Client: The target is a CENP-V/GFA domain-containing protein from leotiomyceta: MPTGSCLCGAIKVAYTGEPLHTAVCYCHDCRKMNNVQVFQIPKANFTVTQGEPKVYTKISDHGNEIHNHFCGACGTTLFRTGGSPLMKDNVGLRAGVLDDQSILDKPPAVEVYVDRRPQWIQPIENAVQLNSKYERV

The starting minibinder is: GEVNLEKFSKEELKDILKFVQDKKEKGELEDIDDDDLGYIMMYLHLAIAKKISNLSNFQKEMNKLVDRYLEYKKKQ

In silico complex, binder last:
């Protein structure tokens, strides 16, 4: 059972099973969150096992509420909830909070918004490359 | 029922993806949330690349798009 925690250890999370997908996103919001890789996980497989994250809610450009969960003590962003109707039963876990290095050593399945990737960052080998229109490049 | 993308060949999946892209560009998928369409296109790309095979969490919207695609193909 993979586990994760915020920087100060006050908030802990865990999940079961495999993520629905793993992705690196270069969109504006993901850049500001300082977290590149996301594991998309069904809510039924995800648990906050310790502590209570604070929540920041924004509205997407398409009118969907997005809830960003973070540690109020240390500022670590841990996961997002909400979003589009199809995604409302999932969480977007920020893979950087995971404790097990071997999970992190596996490359993501896809990079998205790669038209916004900083020019000094190389594409991840064998990851599907999609631009901001979800077109393969 | 569960959409099983393994029933579709790689070329059929590419054709479904092109159908979705073309209909979105023409404004003919406005009944589907725009963020959902993005995720659907991403999952089709991942299925084509053999990175995933199961779309159960997208069953309803994926079934709708596949049904529209199959109806479109009948008229080709």
């Amino acid at each position: 059972m993979p586990t994760g925690s915020c920087l100060c250890g006050a908030i802990k999370v865990a999940y079961t099973g495999e993520p629905l997908h793993t992705a690196v996103c270069y969109c504006h919001d993901c850049r500001k969150m300082n977290n590149v890789q996301v594991f998309q996980i069904p809510k039924a497989n995800f648990t906050v096992t310790q502590g209570e994250p604070k929540v920041y809610t924004k509205i997407s450009d398409h009118g969907n509420e997005i809830h960003n969960h973070f540690c109020g003590a240390c500022g670590t962003t841990l996961f997002r909830t909400g979003g589009s109707p199809l995604m409302k039963d999932n969480v977007g876990l920020r893979a950087g909070v995971l404790d097990d290095q071997s999970i992190l050593d596996k490359p993501p399945a896809v990079e998205v918004y790669v038209d916004r990737r900083p020019q000094w960052i190389q594409p991840i080998e064998n990851a599907v490359q999609l631009n901001s229109k979800y077109e393969r490049v | 029922g569960e959409v099983n993308l393994e029933k579709f060949s790689k070329e059929e999946l590419k054709d479904i993806l092109k159908f979705v892209q073309d209909k979105k560009e023409k404004g003919e998928l406005e009944d589907i949330d725009d963020d959902d369409l993005g995720y659907i296109m991403m999952y089709l790309h991942l299925a084509i690349a053999k990175k995933i095979s199961n779309l159960s969490n997208f069953q309803k919207e994926m079934n709708k798009l596949v049904d529209r695609y199959l109806e479109y193909k009948k008229k080709q």

Consultant: All structures and effects here come from computed predictions of the interface, not from measurements.

Client: What happens with M41->I, L46->T and A49->M in the binder's second helix?

Consultant: The predicted effect is strongly negative, and the variant has no reliable pose. In the starting design, M41 rests on target Y134, L46 fills a nonpolar patch at target A109, V110 and V128, and A49 only grazes the target. Small, polar threonine may cover that patch poorly, though any of the substitutions could be responsible.

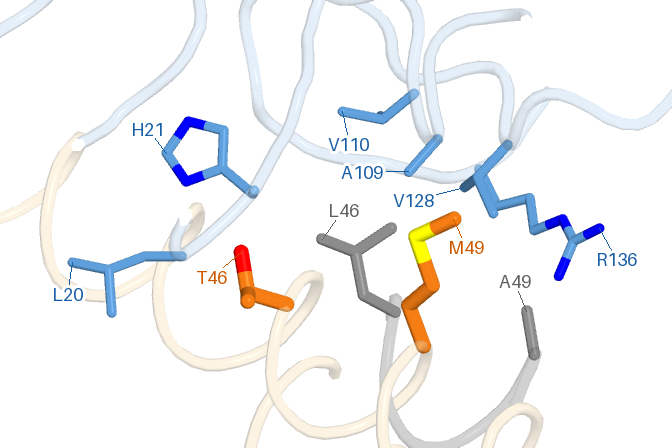
L46->T and A49->M on the starting pose near target A109, V110, V128 and R136, with old side chains gray, new ones orange and target residues blue. These views use one predicted model apiece and draw its polar contacts as dashes; a bond that most other predictions lack is treated as absent in the text.

Client: And D36->I with L46->F?

Consultant: The effect is strongly negative, with no dependable placement. Binder D36 hydrogen-bonds to target S84 and the backbone of target L86, which isoleucine's side chain cannot do. Phenylalanine may also be too bulky for leucine's site.

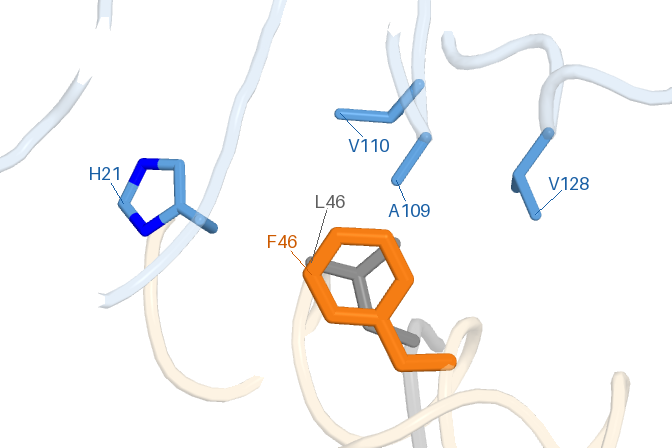
L46->F beside target H21, A109, V110 and V128.

Client: How about Q21->R and M42->Q?

Consultant: This pair has a negative predicted effect. Binder M42 lies against target H21, L130 and Y134; glutamine keeps L130 and reaches target V112 but leaves both rings. R21, in the first helix, gains a hydrogen bond to the target's Y134 backbone, apparently too little to compensate.

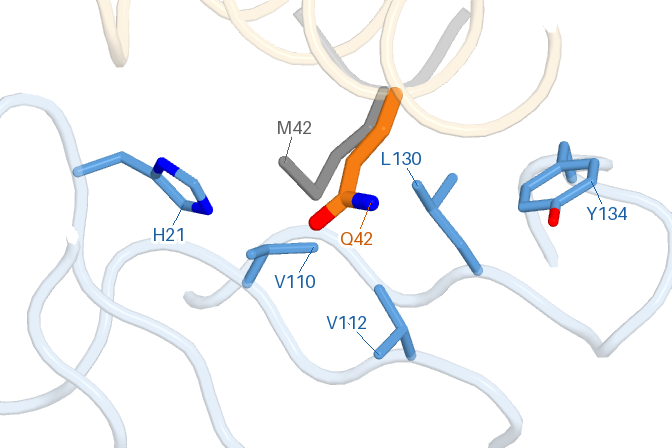
M42->Q among target H21, V110, V112, L130 and Y134.

Client: What do M41->K, I52->P and S in place of N57, that is N57->S, do together?

Consultant: Their predicted effect is positive, so this variant becomes the reference. Binder K41 still lies along target Y134 and adds a hydrogen bond to the backbone of target K133, a good use of lysine's long stem and polar tip. In the binder's loop, S57 trades packing on target L20 for a hydrogen bond to target N90, while P52 stays peripheral. Either new bond could contribute.

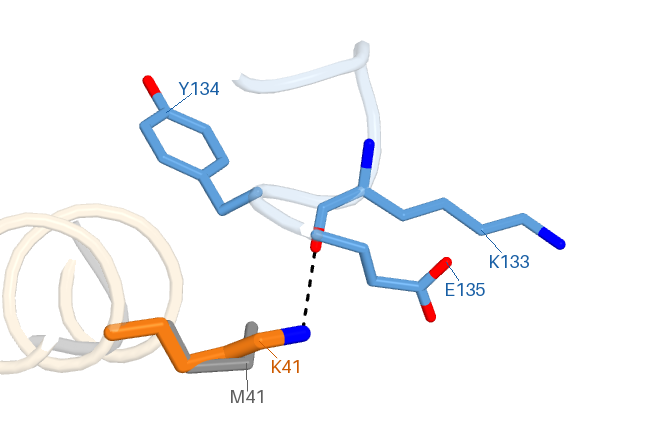
M41->K beside target K133, Y134 and E135.

Client: What about Y39->F, P52->A and S57->A?

Consultant: Here the effect is negative. Binder F39 keeps tyrosine's packing on target H21 and M87 and adds target S84, and position 52 remains marginal. A57 has no hydroxyl to bond with target N90, which is the clearest loss, though not a proven cause.

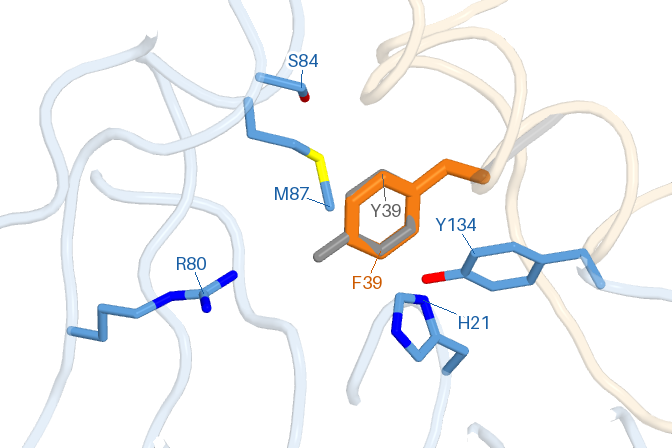
Y39->F near target H21, S84 and M87.

Client: And Q21->E, K41->L and M42->T?

Consultant: The prediction shows a negative effect. Binder L41 still touches target Y134 but cannot bond to the target's K133 backbone. T42 keeps target V110 and L130 yet loses H21 and Y134, probably because it is too short. E21 hardly meets the target.

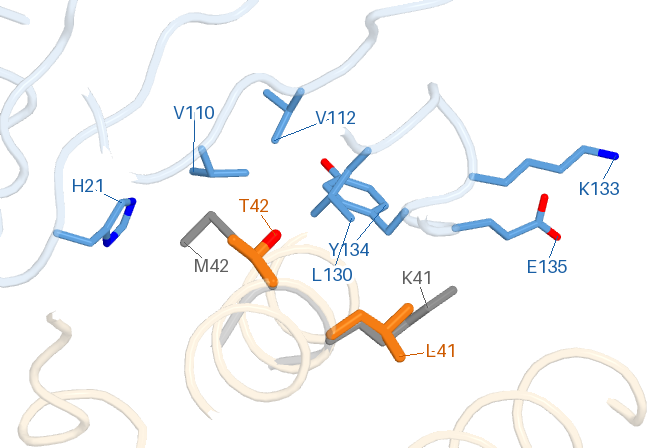
M42->T and K41->L near target H21, V110, L130, K133 and Y134.

Client: How do K41->I, H45->E and S57->N fare?

Consultant: Their effect is strongly negative, and no trustworthy pose emerges. In the reference, binder H45 packs against target L130 and R136 and bonds to the target's Y134 backbone. Losing that ring along with lysine's polar tip may loosen this side of the helix. N57 simply restores the starting residue.

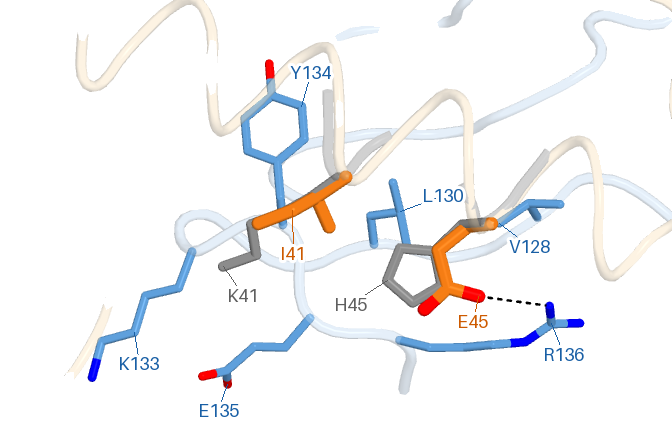
H45->E and K41->I near target L130, K133, Y134 and R136.

Client: What comes of D33->N, S57->Y and F58->I?

Consultant: A negative effect is predicted. Binder N33 preserves aspartate's contacts with target N64 and P85. Y57 spreads over target L20, L86, M87 and N90 but gives up the hydrogen bond to N90. In the third helix, I58 keeps target L86 and loses M87. Extra bulk at 57 does not appear to offset these losses.

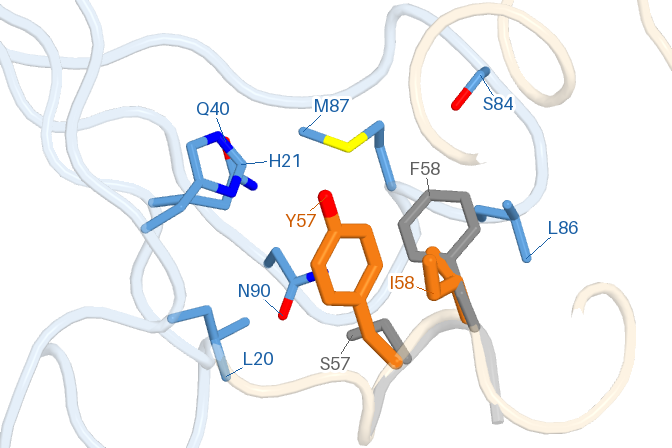
S57->Y and F58->I near target L20, L86, M87 and N90.

Client: And D36->L, M42->L and L46->F?

Consultant: The effect is strongly negative, leaving the binder's position uncertain. Leucine cannot make binder D36's hydrogen bonds, and two central nonpolar residues change shape at once. As with the earlier F46 variant, D36 is also lost, so phenylalanine's own effect is unknown.

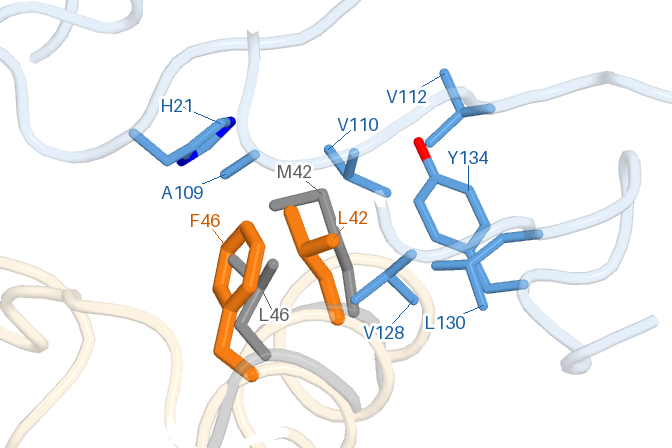
M42->L and L46->F against target H21, A109, V110, L130 and Y134.

Client: What about D35->E and N63->D?

Consultant: The predicted effect is positive, and both substitutions enter the reference. Binder E35 keeps the hydrogen bond to target N64 and the packing on target H62 and S84, but drops the bond to target S60. Binder L46 regains contact with target V128, while position 63 has no stable contact before or after. These shifts do not clearly explain the gain.

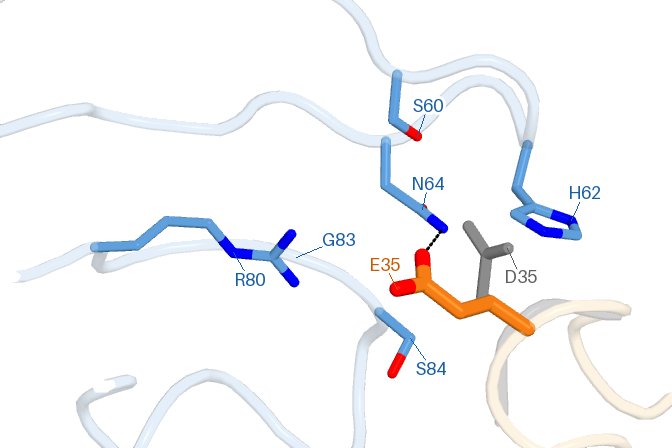
D35->E near target S60, H62, N64, R80 and S84.

Client: How about D36->S, G38->M and K51->A?

Consultant: Together they have a negative effect. Binder S36 still bonds to target S84 but no longer to the target's L86 backbone. A51 loses lysine's bond to the backbone of target N126 and most of its contact with target A109. M38 adds packing on target H62 and Y134, seemingly not enough to replace those bonds.

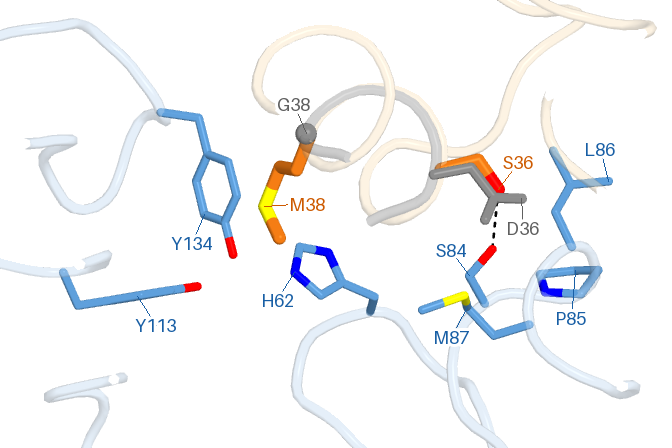
D36->S and G38->M near target H62, S84, L86 and Y134.

Client: And D34->N, L46->K and F58->G?

Consultant: The predicted effect is strongly negative, with no credible pose. Binder K46 would bring a charge to the target's nonpolar A109, V110 and V128, and G58 removes the ring covering target L86 and M87. Both seem likelier causes than replacing D34, which only brushes target H62.

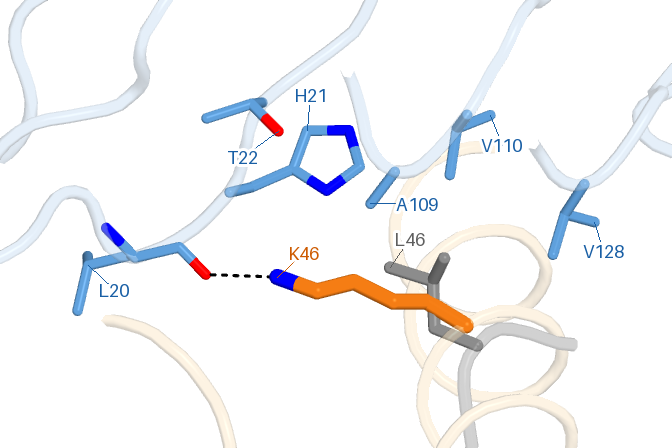
L46->K facing target A109, V110 and V128.

Client: What do D33->E, M42->Q and S56->A do?

Consultant: The effect comes out negative. Binder E33 retains its predecessor's contacts, and A56 settles against target L20. Q42 hydrogen-bonds to target H21 but loses packing on H21 and V110, and binder Y39 and Y43 also stop packing on H21. Both glutamine variants suggest that this site prefers methionine's nonpolar chain.

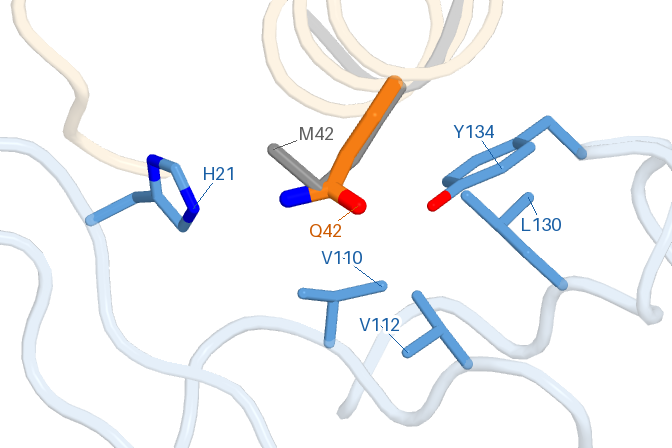
M42->Q among target H21, V110, L130 and Y134.

Client: What about E35->Y, M42->L and H45->E?

Consultant: They have a strongly negative predicted effect. Binder Y35 loses the bond to target N64 and the contact with target H62, while L42 keeps all of methionine's partners. E45 forms a salt bridge with target R136 but forfeits the bond to the target's Y134 backbone. A new charge pair evidently does not guarantee a better interface.

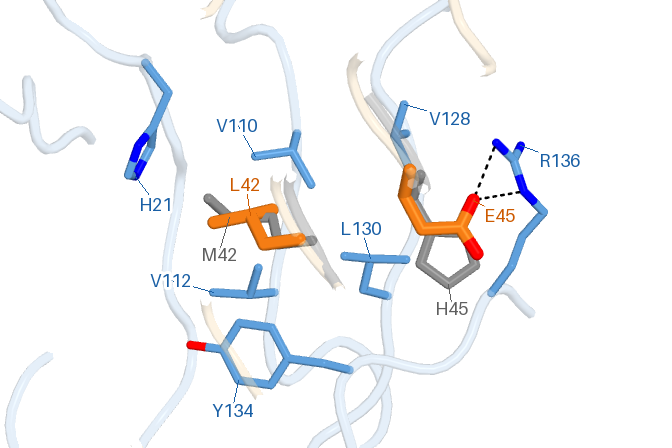
M42->L and H45->E near target H21, L130, Y134 and R136.

Client: And K14->E, Q21->K and S53->F?

Consultant: The effect is predicted to be positive, making this the reference. Binder K14 has no lasting target contact, whereas E14 forms a salt bridge with target R136, here with binder H45 still in place. K21 and F53 only skim the target, and binder S57 switches its bond from target N90 to the L86 backbone. The charge reversal is a plausible source of the gain, but it is not tested alone.

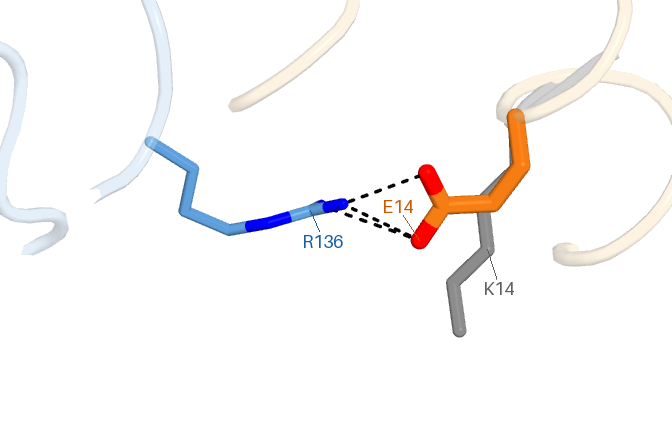
K14->E beside target R136.

Client: How do D36->S, F53->W and N54->S fare?

Consultant: Strongly negative is the predicted effect. Binder W53 stays marginal, and S54 keeps asparagine's packing and backbone-to-backbone bond with target L20. S36 again loses the bond to the target's L86 backbone, and binder D33 slips off target P85. That points toward position 36, though the contacts hardly explain so large a drop.

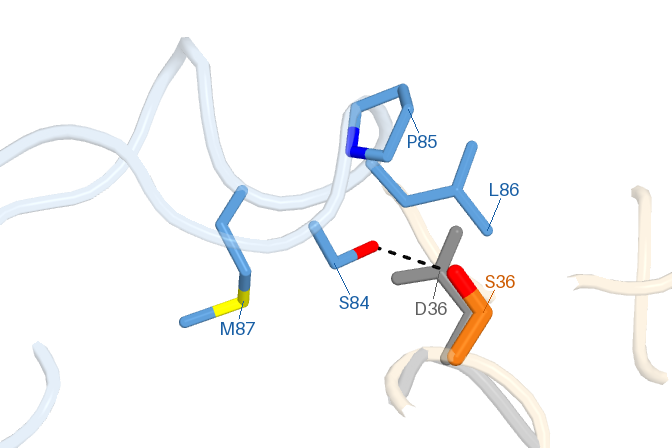
D36->S beside target S84, P85, L86 and M87.

Client: What about E35->Q and D36->E?

Consultant: The predicted effect is negative. In the reference, binder E35 also forms a salt bridge with target R80; neutral Q35 loses this and the bond to target N64, keeping only target H62. E36 retains its charge but loses both of aspartate's hydrogen bonds, suggesting that length matters there.

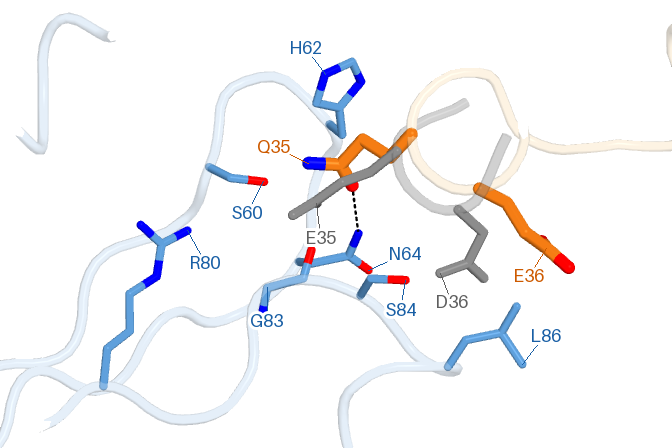
E35->Q and D36->E near target H62, N64, R80, S84 and L86.

Client: Which design is best overall, and what does this target want?

Consultant: The best carries K14->E, Q21->K, D35->E, M41->K, I52->P, S53->F, N57->S and N63->D. Its predicted interface is confident and much better than the starting one: GEVNLEKFSKEELEDILKFVKDKKEKGELEDIDDEDLGYIKMYLHLAIAKKPFNLSSFQKEMDKLVDRYLEYKKKQ

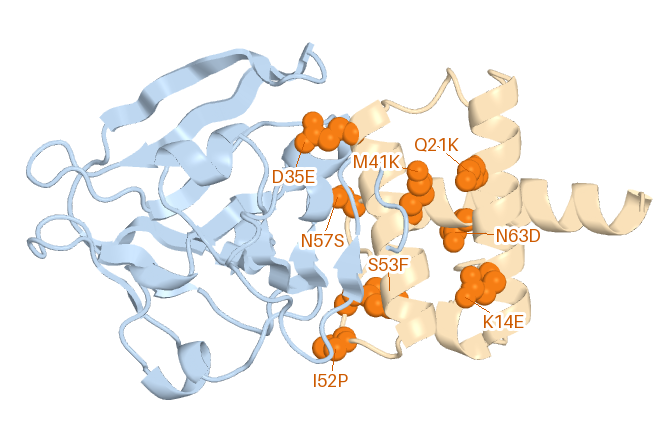
The final complex, with the target pale blue, the binder pale orange and side chains that differ from the start as orange spheres.

Consultant: The predictions favor a second helix that begins with acids: binder E35 for target N64 and R80, and the shorter D36 for target S84 and the L86 backbone. Further along, they favor nonpolar M42 against target H21, V110, L130 and Y134, and L46 against target A109, V110 and V128, with binder F58 covering target L86 and M87.

Around this core, they favor side chains that can bond to the target's backbone, at binder K41, H45, K51 and S57, and an acid at binder 14 for target R136. They argue against replacing D36, putting polar residues at 42 or 46, shrinking F58, or giving up backbone hydrogen bonds for extra bulk or charge. Since every variant combines substitutions, each of these preferences is an inference.